Designing a nanobody against the ribonuclease P protein component

The starting design is a nanobody (VHH) that sits against the ribonuclease P protein component mainly through its CDR2 and CDR3 loops. All structures and binding effects here are inferred by computation, not observed in experiments.

Target sequence: MLKLKTKSEFLKVYNQGEKHFGYFQLIYFKKNNLNENRLGVVASKKTGNAVCRNKLKRLFRENFRKQDENLKQGYDIVFIAKKNAGEQFKTLSLSMIEKDSVKIFKRAKMFL

Starting nanobody: QVQLQESGGGLVQPGGSLRLSCAASGFTSSNGQMSWVRQAPGEGREWVSVIFVDFDLEYYVDSVKGRFTIARDNVKNTLYLLMDSLKSDDTAVYYCAKDKNEYSPKASYYWGQGTQVTVSS

Folding the sequences together gives this model.
Amino acid sequence: MLKLKTKSEFLKVYNQGEKHFGYFQLIYFKKNNLNENRLGVVASKKTGNAVCRNKLKRLFRENFRKQDENLKQGYDIVFIAKKNAGEQFKTLSLSMIEKDSVKIFKRAKMFL
Amino acid sequence: QVQLQESGGGLVQPGGSLRLSCAASGFTSSNGQMSWVRQAPGEGREWVSVIFVDFDLEYYVDSVKGRFTIARDNVKNTLYLLMDSLKSDDTAVYYCAKDKNEYSPKASYYWGQGTQVTVSS
Repeated sequence: MLKLKTKSEFLKVYNQGEKHFGYFQLIYFKKNNLNENRLGVVASKKTGNAVCRNKLKRLFRENFRKQDENLKQGYDIVFIAKKNAGEQFKTLSLSMIEKDSVKIFKRAKMFL
Repeated sequence: QVQLQESGGGLVQPGGSLRLSCAASGFTSSNGQMSWVRQAPGEGREWVSVIFVDFDLEYYVDSVKGRFTIARDNVKNTLYLLMDSLKSDDTAVYYCAKDKNEYSPKASYYWGQGTQVTVSS
């Protein structure tokens, strides 16, 4: 699983990519020059404490790992936790994140 | 109707500091991004820093790591760029930018007129 490495790579995604809102998350998509997708996961301090942020990032990575084979390849994909996800993090499950992201992937036409 | 006006640029010696300001008016506070973008002579625009107001997330280009700080004063509706340890490579016109519509998939921006920063001995 490839990951975004630098702040400059994140900046390019935010400025040149497309964003789509779900209930728990915001996802950016930007075409890259590779044959694979690259992952970024983001949860700010406003989202919650370290326990909350680490759980949300883990759920985003797990969701990406499950869905990547069904997605178009050659994109930088950044998941950003919304405040809603932090407020509900104790009961938030992978299936809830997955369901939320599937709506986004459909809207963005990211499924194969 | 949306207006962005930068100020605070000038001539400074290497190692010096400046604070850029961007006074913003004519729009409702939003979840969109605000940015500092610079353009050196003969070069394209480079995104220096972005703040996502609703997420309290800040990003910086690698070349300004640890030297620049983006900040927003919500009361004055003003965006700042605090620049420390300035280098000659930081010489550029610095622009303030605001996302026109935070809900649009593709970003588009309102731009200020820019303020010149020159770092020279």

Residues are numbered sequentially along each chain, not by an antibody convention. In CDR2, Val50, Phe52 and Tyr59 lie against a target helix that carries Lys7, Phe10, Leu11, Tyr14 and Asn15. Phe55, in the same loop, rests on the target's Leu26, Ile80 and Lys82. CDR3 follows the target strand from Glu18 to Phe21, where the nanobody's Asp99 forms a salt bridge with target Lys19. Each variant is compared with the reference, meaning the best design so far.

1. Asp99Glu probably improves binding, according to the prediction. This CDR3 residue forms a salt bridge with target Lys19 both before and after, and the nanobody's Gln33 gains a hydrogen bond to the backbone of target Tyr14. Glutamate is longer by a methylene group, which may let the charges pair with less strain. The variant becomes the reference.

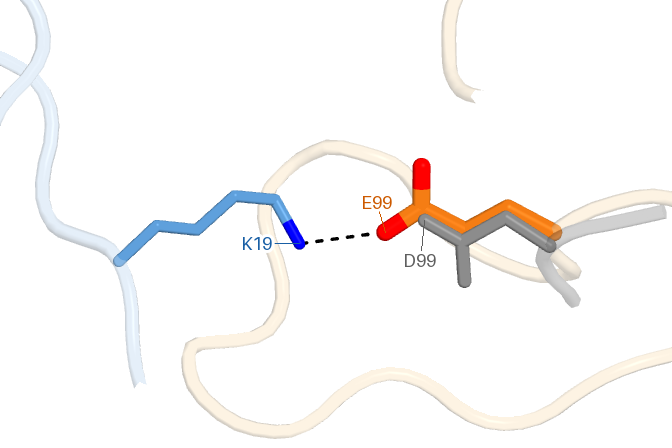
Asp99Glu beside target Lys19, with the old side chain in gray, the new one in orange and the target residue in blue. Each close-up shows one of several predicted models, with close polar atoms joined by dashes; the text follows the consensus of the predictions, so the two can differ.

2. When Ser104Glu is applied, modelled binding should strengthen. Either residue at this CDR3 position makes a backbone hydrogen bond with target Lys19, so direct contacts do not explain the gain. One possibility is longer-range attraction between the added negative charge and this lysine-rich target. The mutation is carried forward with Asp99Glu.

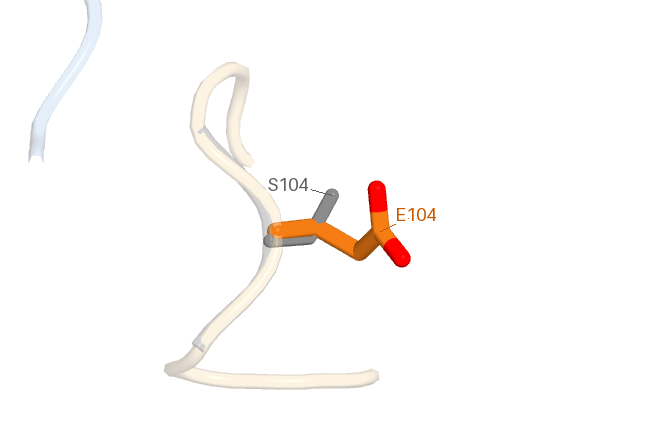
Ser104Glu, with no target residue near enough to be drawn.

3. When Lys106Arg is introduced into the reference, predicted binding holds steady. Arginine does what lysine does in this part of CDR3, lying against target Glu18 and hydrogen bonding to the backbone of target Gln16. The two long, positive side chains appear interchangeable, and the reference keeps lysine.

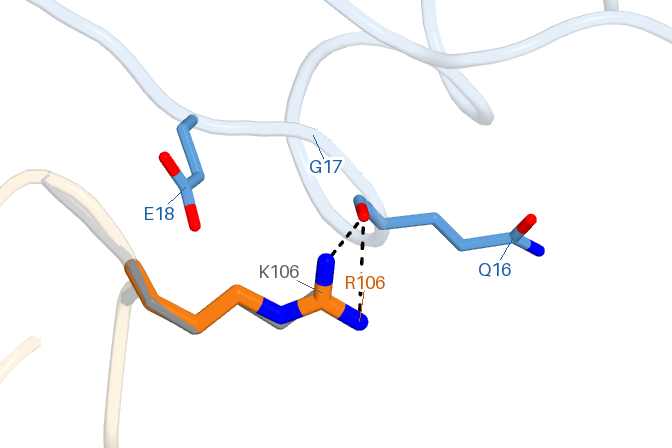
Lys106Arg with target Gln16, Gly17 and Glu18.

4. Pro105Lys is predicted to impair binding. The main-chain hydrogen bond to target Lys19 and the contact with His20 survive, but the contact with Glu18 goes. Farther away, the nanobody's Gln33 and Phe52 both lose hold of target Tyr28. Proline restricts its backbone, so it may keep CDR3 in a shape that suits the strand. Proline stays.

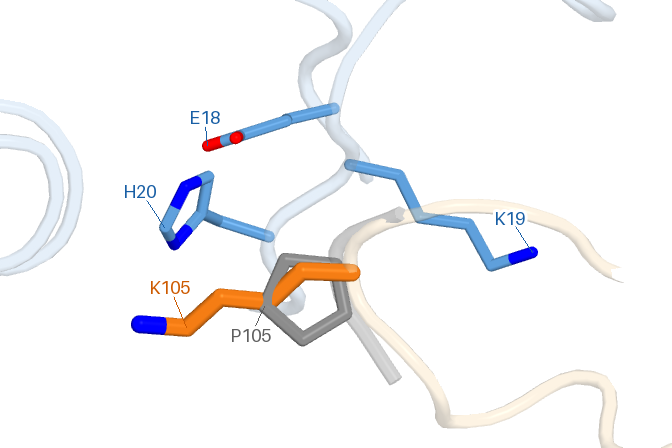
Pro105Lys against target Glu18, Lys19 and His20.

5. When Asp56Ile is applied, the computed interaction should weaken. Both side chains lie against target Lys46, but isoleucine offers no negative charge to complement it, a plausible reason for the loss. CDR2 also adjusts: a backbone hydrogen bond with target Lys46 passes from Val53 to Asp54, and Phe55 comes off target Ile80. The mutation is dropped.

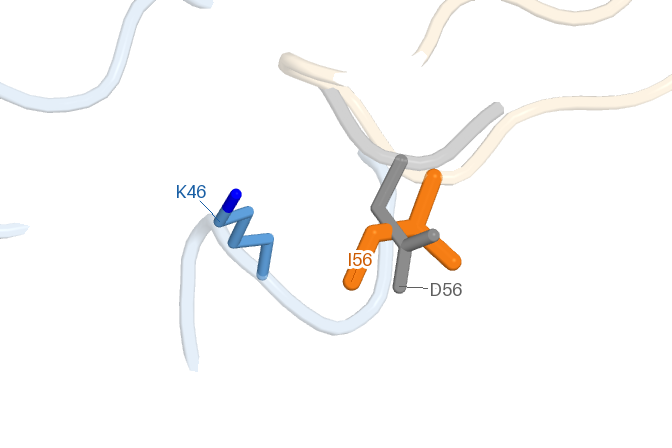
Asp56Ile next to target Lys46.

6. When Phe55Asn is introduced, predicted binding stays about level. Phenylalanine covers target Leu26, Ile80 and Lys82 and makes a backbone hydrogen bond with Ser44, whereas asparagine merely rests against Ser44. The nanobody's Val53 loses its hydrogen bond to target Lys46, while Asp56 trades simple contact with that lysine for a salt bridge. The new charge pair may offset the lost nonpolar contact. The reference is unchanged.

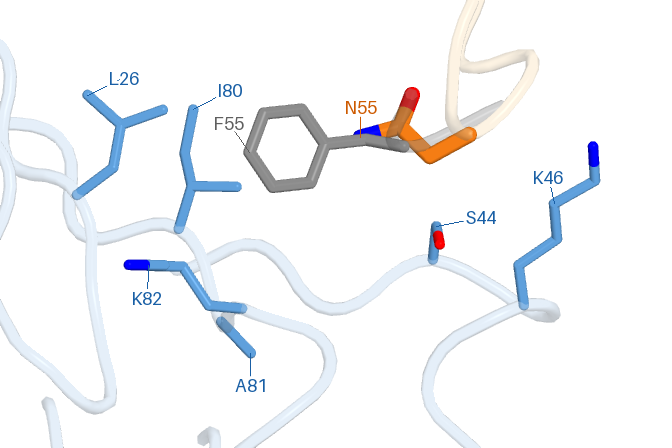
Phe55Asn among target Leu26, Ser44, Lys46, Ile80, Ala81 and Lys82.

7. Phe55Asp is expected to impair binding. Aspartate gives up the ring's contacts and only grazes target Ser44 and Lys46. The nanobody's Val53 and Asp56 lose their contacts with that lysine, and hydrogen bonding to target Ser8 shifts from Asp62 to the backbone of Tyr60. Since the similarly sized asparagine is tolerated, charge is the likely problem: a carboxylate would be poorly placed near a nonpolar patch and between the nanobody's Asp54 and Asp56. Phenylalanine stays.

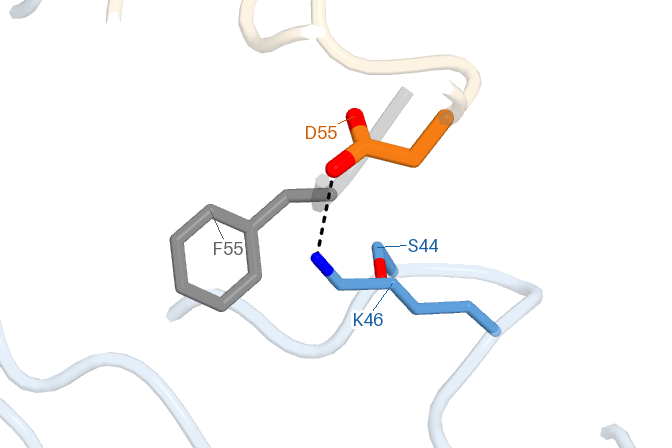
Phe55Asp near target Ser44 and Lys46, with the old nanobody laid onto the new pose.

8. When Pro105Trp is applied, modelled binding should weaken sharply. Like lysine at this position, tryptophan keeps the main-chain bond to target Lys19 and the contact with His20 but loses Glu18. The nanobody's neighboring Glu104 also loses its backbone hydrogen bond to Lys19. Both replacements suggest that proline shapes the loop, and the bulky indole may disturb it further. The variant is set aside.

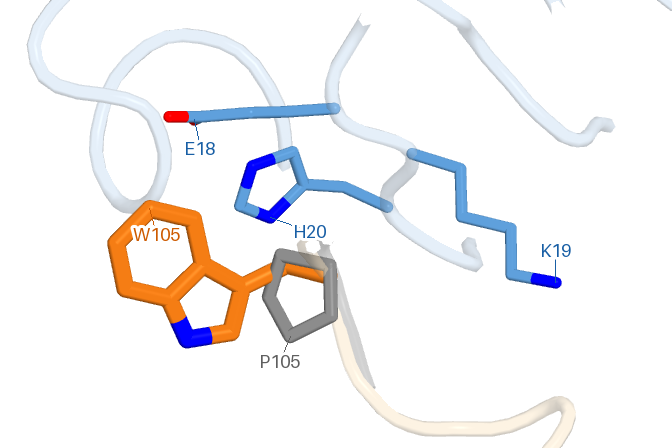
Pro105Trp against target Glu18, Lys19 and His20.

9. When Phe52Leu is introduced into the reference, predicted binding improves. Leucine keeps this CDR2 position against target Tyr14 but no longer reaches Tyr28. The nanobody's Gln33 gives up its hydrogen bond to Tyr28 and settles against Tyr14, and its Glu58 gains a backbone hydrogen bond with target Lys7. Contacts from Trp47 to target Leu11 and from Val53 to target Lys46 disappear. A smaller nonpolar side chain may let the nanobody seat better on the helix, outweighing those losses. The mutation joins Asp99Glu and Ser104Glu in the reference.

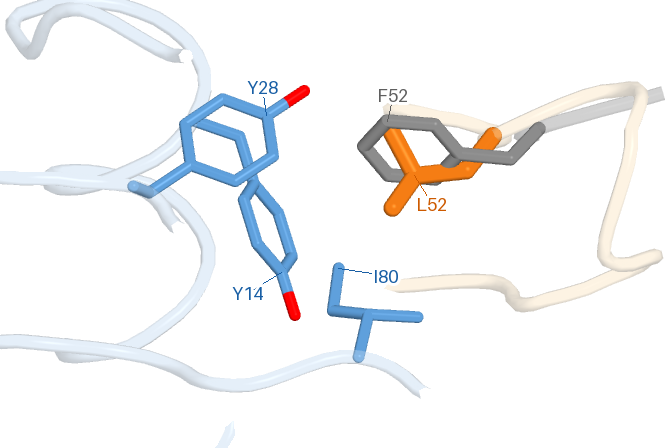
Phe52Leu with target Tyr14, Tyr28 and Ile80.

10. Tyr59Leu probably impairs binding, as modelled. Leucine still touches target Lys7, Phe10, Leu11 and Tyr14, but it cannot make tyrosine's hydrogen bond to Tyr14. The nanobody's Gln33 and Glu58 lose the contacts they have just gained, although Phe55 picks up target Lys82. Nonpolar contact alone seems insufficient on this face of the helix, and tyrosine is retained.

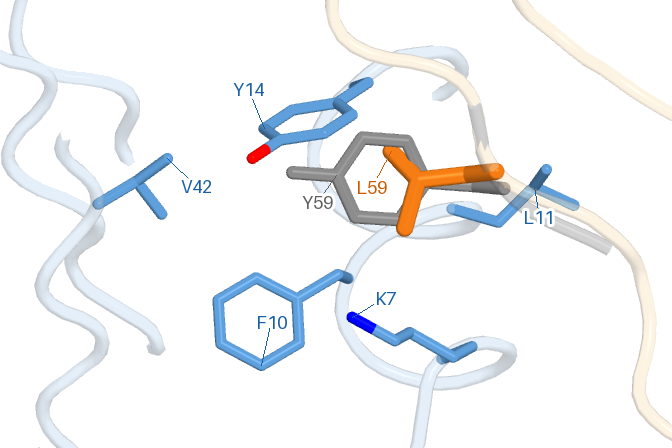
Tyr59Leu among target Lys7, Phe10, Leu11, Tyr14 and Val42.

11. When Glu104Asp is applied, predicted binding should persist essentially unchanged. The backbone hydrogen bond with target Lys19 remains. Taken with the earlier replacement of serine, this suggests that negative charge matters more here than side-chain length. The reference keeps glutamate.

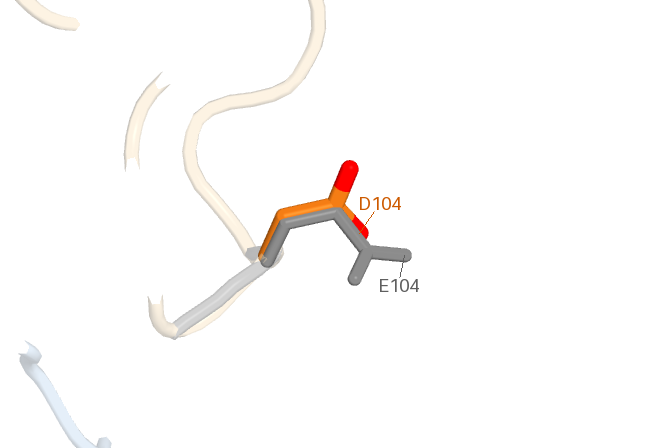
Glu104Asp, with no target residue close enough to appear.

12. When Tyr103Ser is introduced, computed binding holds steady. The CDR3 tyrosine lies against target Phe21, whereas serine makes no lasting contact with the target. Meanwhile, the nanobody's framework residue Trp47 regains target Leu11. Either the aromatic pairing contributes little or the framework contact makes up for it. The mutation is not adopted.

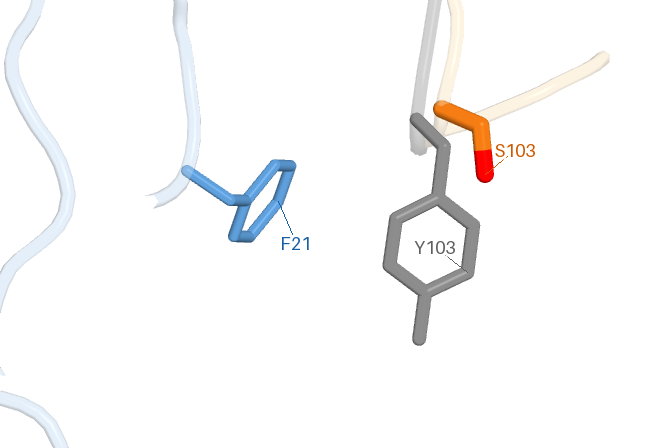
Tyr103Ser beside target Phe21.

13. Tyr103Thr probably makes no real difference to predicted binding. Threonine only brushes target Phe21, and the nanobody's Trp47 again meets target Leu11. With both small polar residues tolerated, the ring looks dispensable, a reminder that a visible contact need not be an important one. The reference stays as it is.

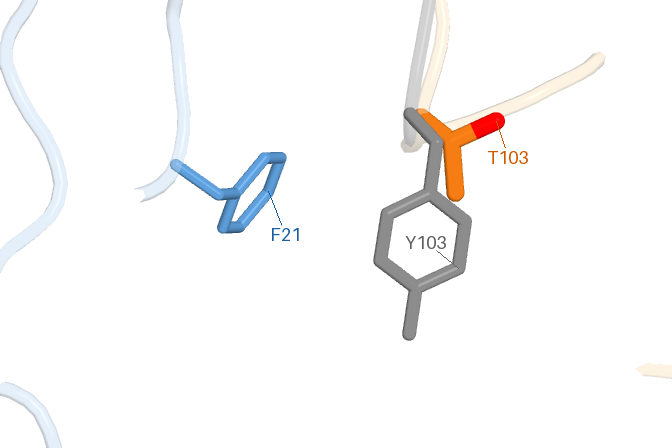
Tyr103Thr beside target Phe21.

14. When Val53Trp is applied, the modelled interaction should weaken. Valine and tryptophan alike make only glancing contact with target Lys46, so the local contacts do not explain the result. The nanobody's Gln33 does stop resting on target Tyr14, which hints that extra bulk in CDR2 acts indirectly. Valine is kept.

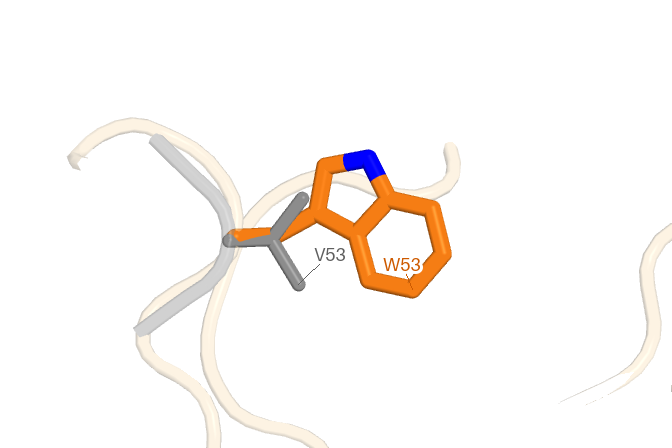
Val53Trp, with no target residue near enough to be shown.

15. When Tyr59Asp is introduced into the reference, predicted binding declines steeply. Aspartate stays against target Lys7 and forms a salt bridge with it, but abandons Phe10, Leu11 and Tyr14. Hydrogen bonds rearrange widely: the nanobody's Gln33 and Ser35 gain them to target Asn15, and Asp54 to target Lys46, while Glu58, Glu104 and Lys106 lose theirs. Leucine preserves the nonpolar contacts and costs less, so covering this helix face appears to be worth more than a new charge pair. The variant is discarded.

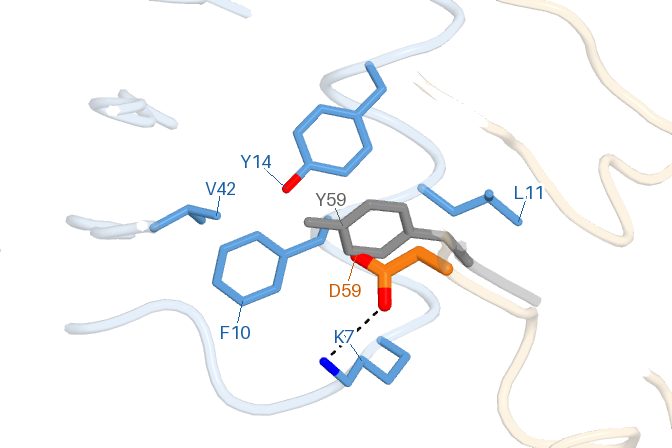
Tyr59Asp among target Lys7, Phe10, Leu11, Tyr14 and Val42.

16. Glu99Lys is expected to impair binding. The salt bridge to target Lys19 is gone, and the new lysine hardly touches that residue, consistent with repulsion between like charges. The nanobody's Glu58 and Glu104 lose backbone hydrogen bonds, and Gln33 exchanges its packing against target Tyr14 for a hydrogen bond to Tyr28. New contacts from Ser35 to target Asn15 and from Val50 to target Tyr14 apparently do not compensate. Glutamate stays.

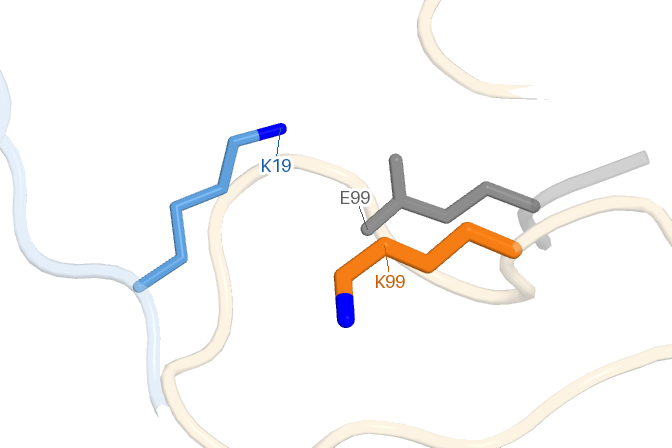
Glu99Lys next to target Lys19.

17. When Leu52Gln is applied, computed binding should weaken greatly. Glutamine still lies against target Tyr14, and both it and the nanobody's Gln33 gain hydrogen bonds to target Tyr28, so the contacts alone do not account for the loss. Leucine and phenylalanine both fare better here, which suggests that taking a polar amide out of water costs more than these bonds repay. Leucine is retained.

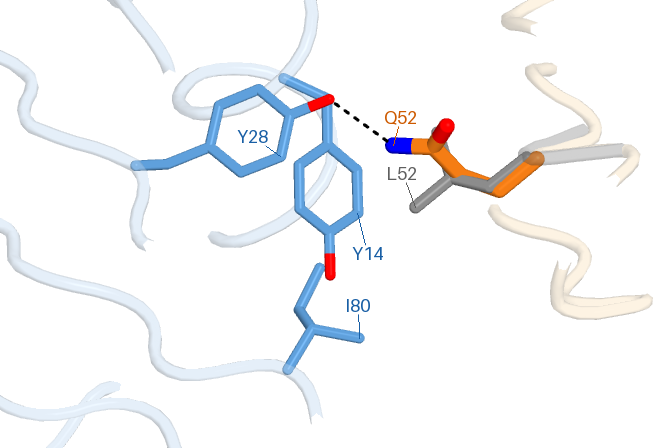
Leu52Gln with target Tyr14, Tyr28 and Ile80.

18. When Val50Leu is introduced, predicted binding remains about the same. The longer CDR2 side chain moves its contact from target Leu11 to Tyr14. The nanobody's Trp47 takes over at Leu11, and its Tyr109 gains a hydrogen bond to target Asn15. Nonpolar contact seems to be redistributed along the helix without net benefit, and the reference keeps valine.

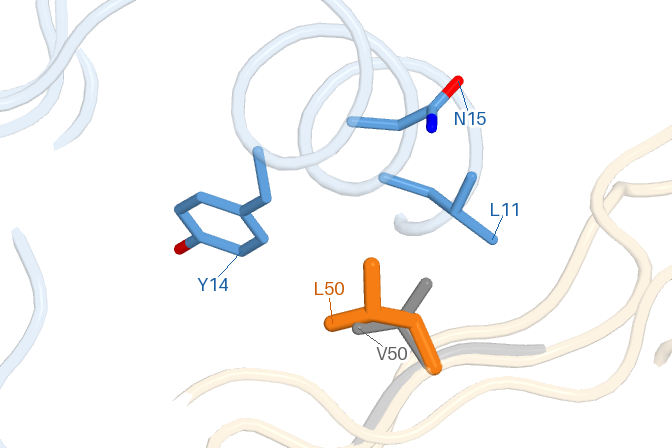
Val50Leu with target Leu11, Tyr14 and Asn15.

The best design overall carries Phe52Leu, Asp99Glu and Ser104Glu. It is predicted to bind far better than the starting nanobody, and its interface is modelled with confidence.

Final nanobody: QVQLQESGGGLVQPGGSLRLSCAASGFTSSNGQMSWVRQAPGEGREWVSVILVDFDLEYYVDSVKGRFTIARDNVKNTLYLLMDSLKSDDTAVYYCAKEKNEYEPKASYYWGQGTQVTVSS

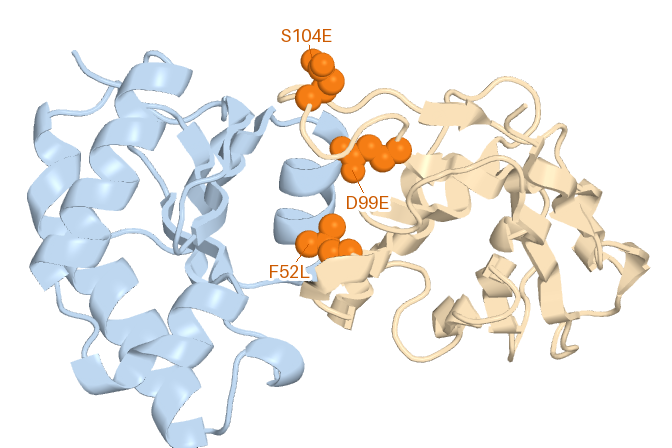
The whole final complex, with the target in pale blue, the nanobody in pale orange and the side chains that differ from the start as orange spheres.

The predictions favor a binder that covers the target helix around Leu11 and Tyr14 with nonpolar side chains and meets the strand around Lys19 with acidic ones. On the helix, they favor tyrosine at nanobody position 59, supplying both a broad ring and a hydrogen bond, and a compact nonpolar leucine at 52. Along the strand, they favor glutamate at 99 for the salt bridge, either acidic residue at 104, and proline at 105, probably to hold the loop's shape. Beside target Lys46, aspartate at 56 is preferred to isoleucine.

Other nanobody positions look more forgiving: 50 accepts valine or leucine, 55 phenylalanine or asparagine, 103 tyrosine or a small hydroxyl-bearing residue, and 106 lysine or arginine. The predictions argue against positive charge at 99, aspartate at 55, a bulky ring at 53, and replacing Tyr59 or Pro105. In particular, they disfavor polar substitutes for the nonpolar surface that positions 52 and 59 present to target Tyr14, even when the substitute brings a new hydrogen bond or salt bridge.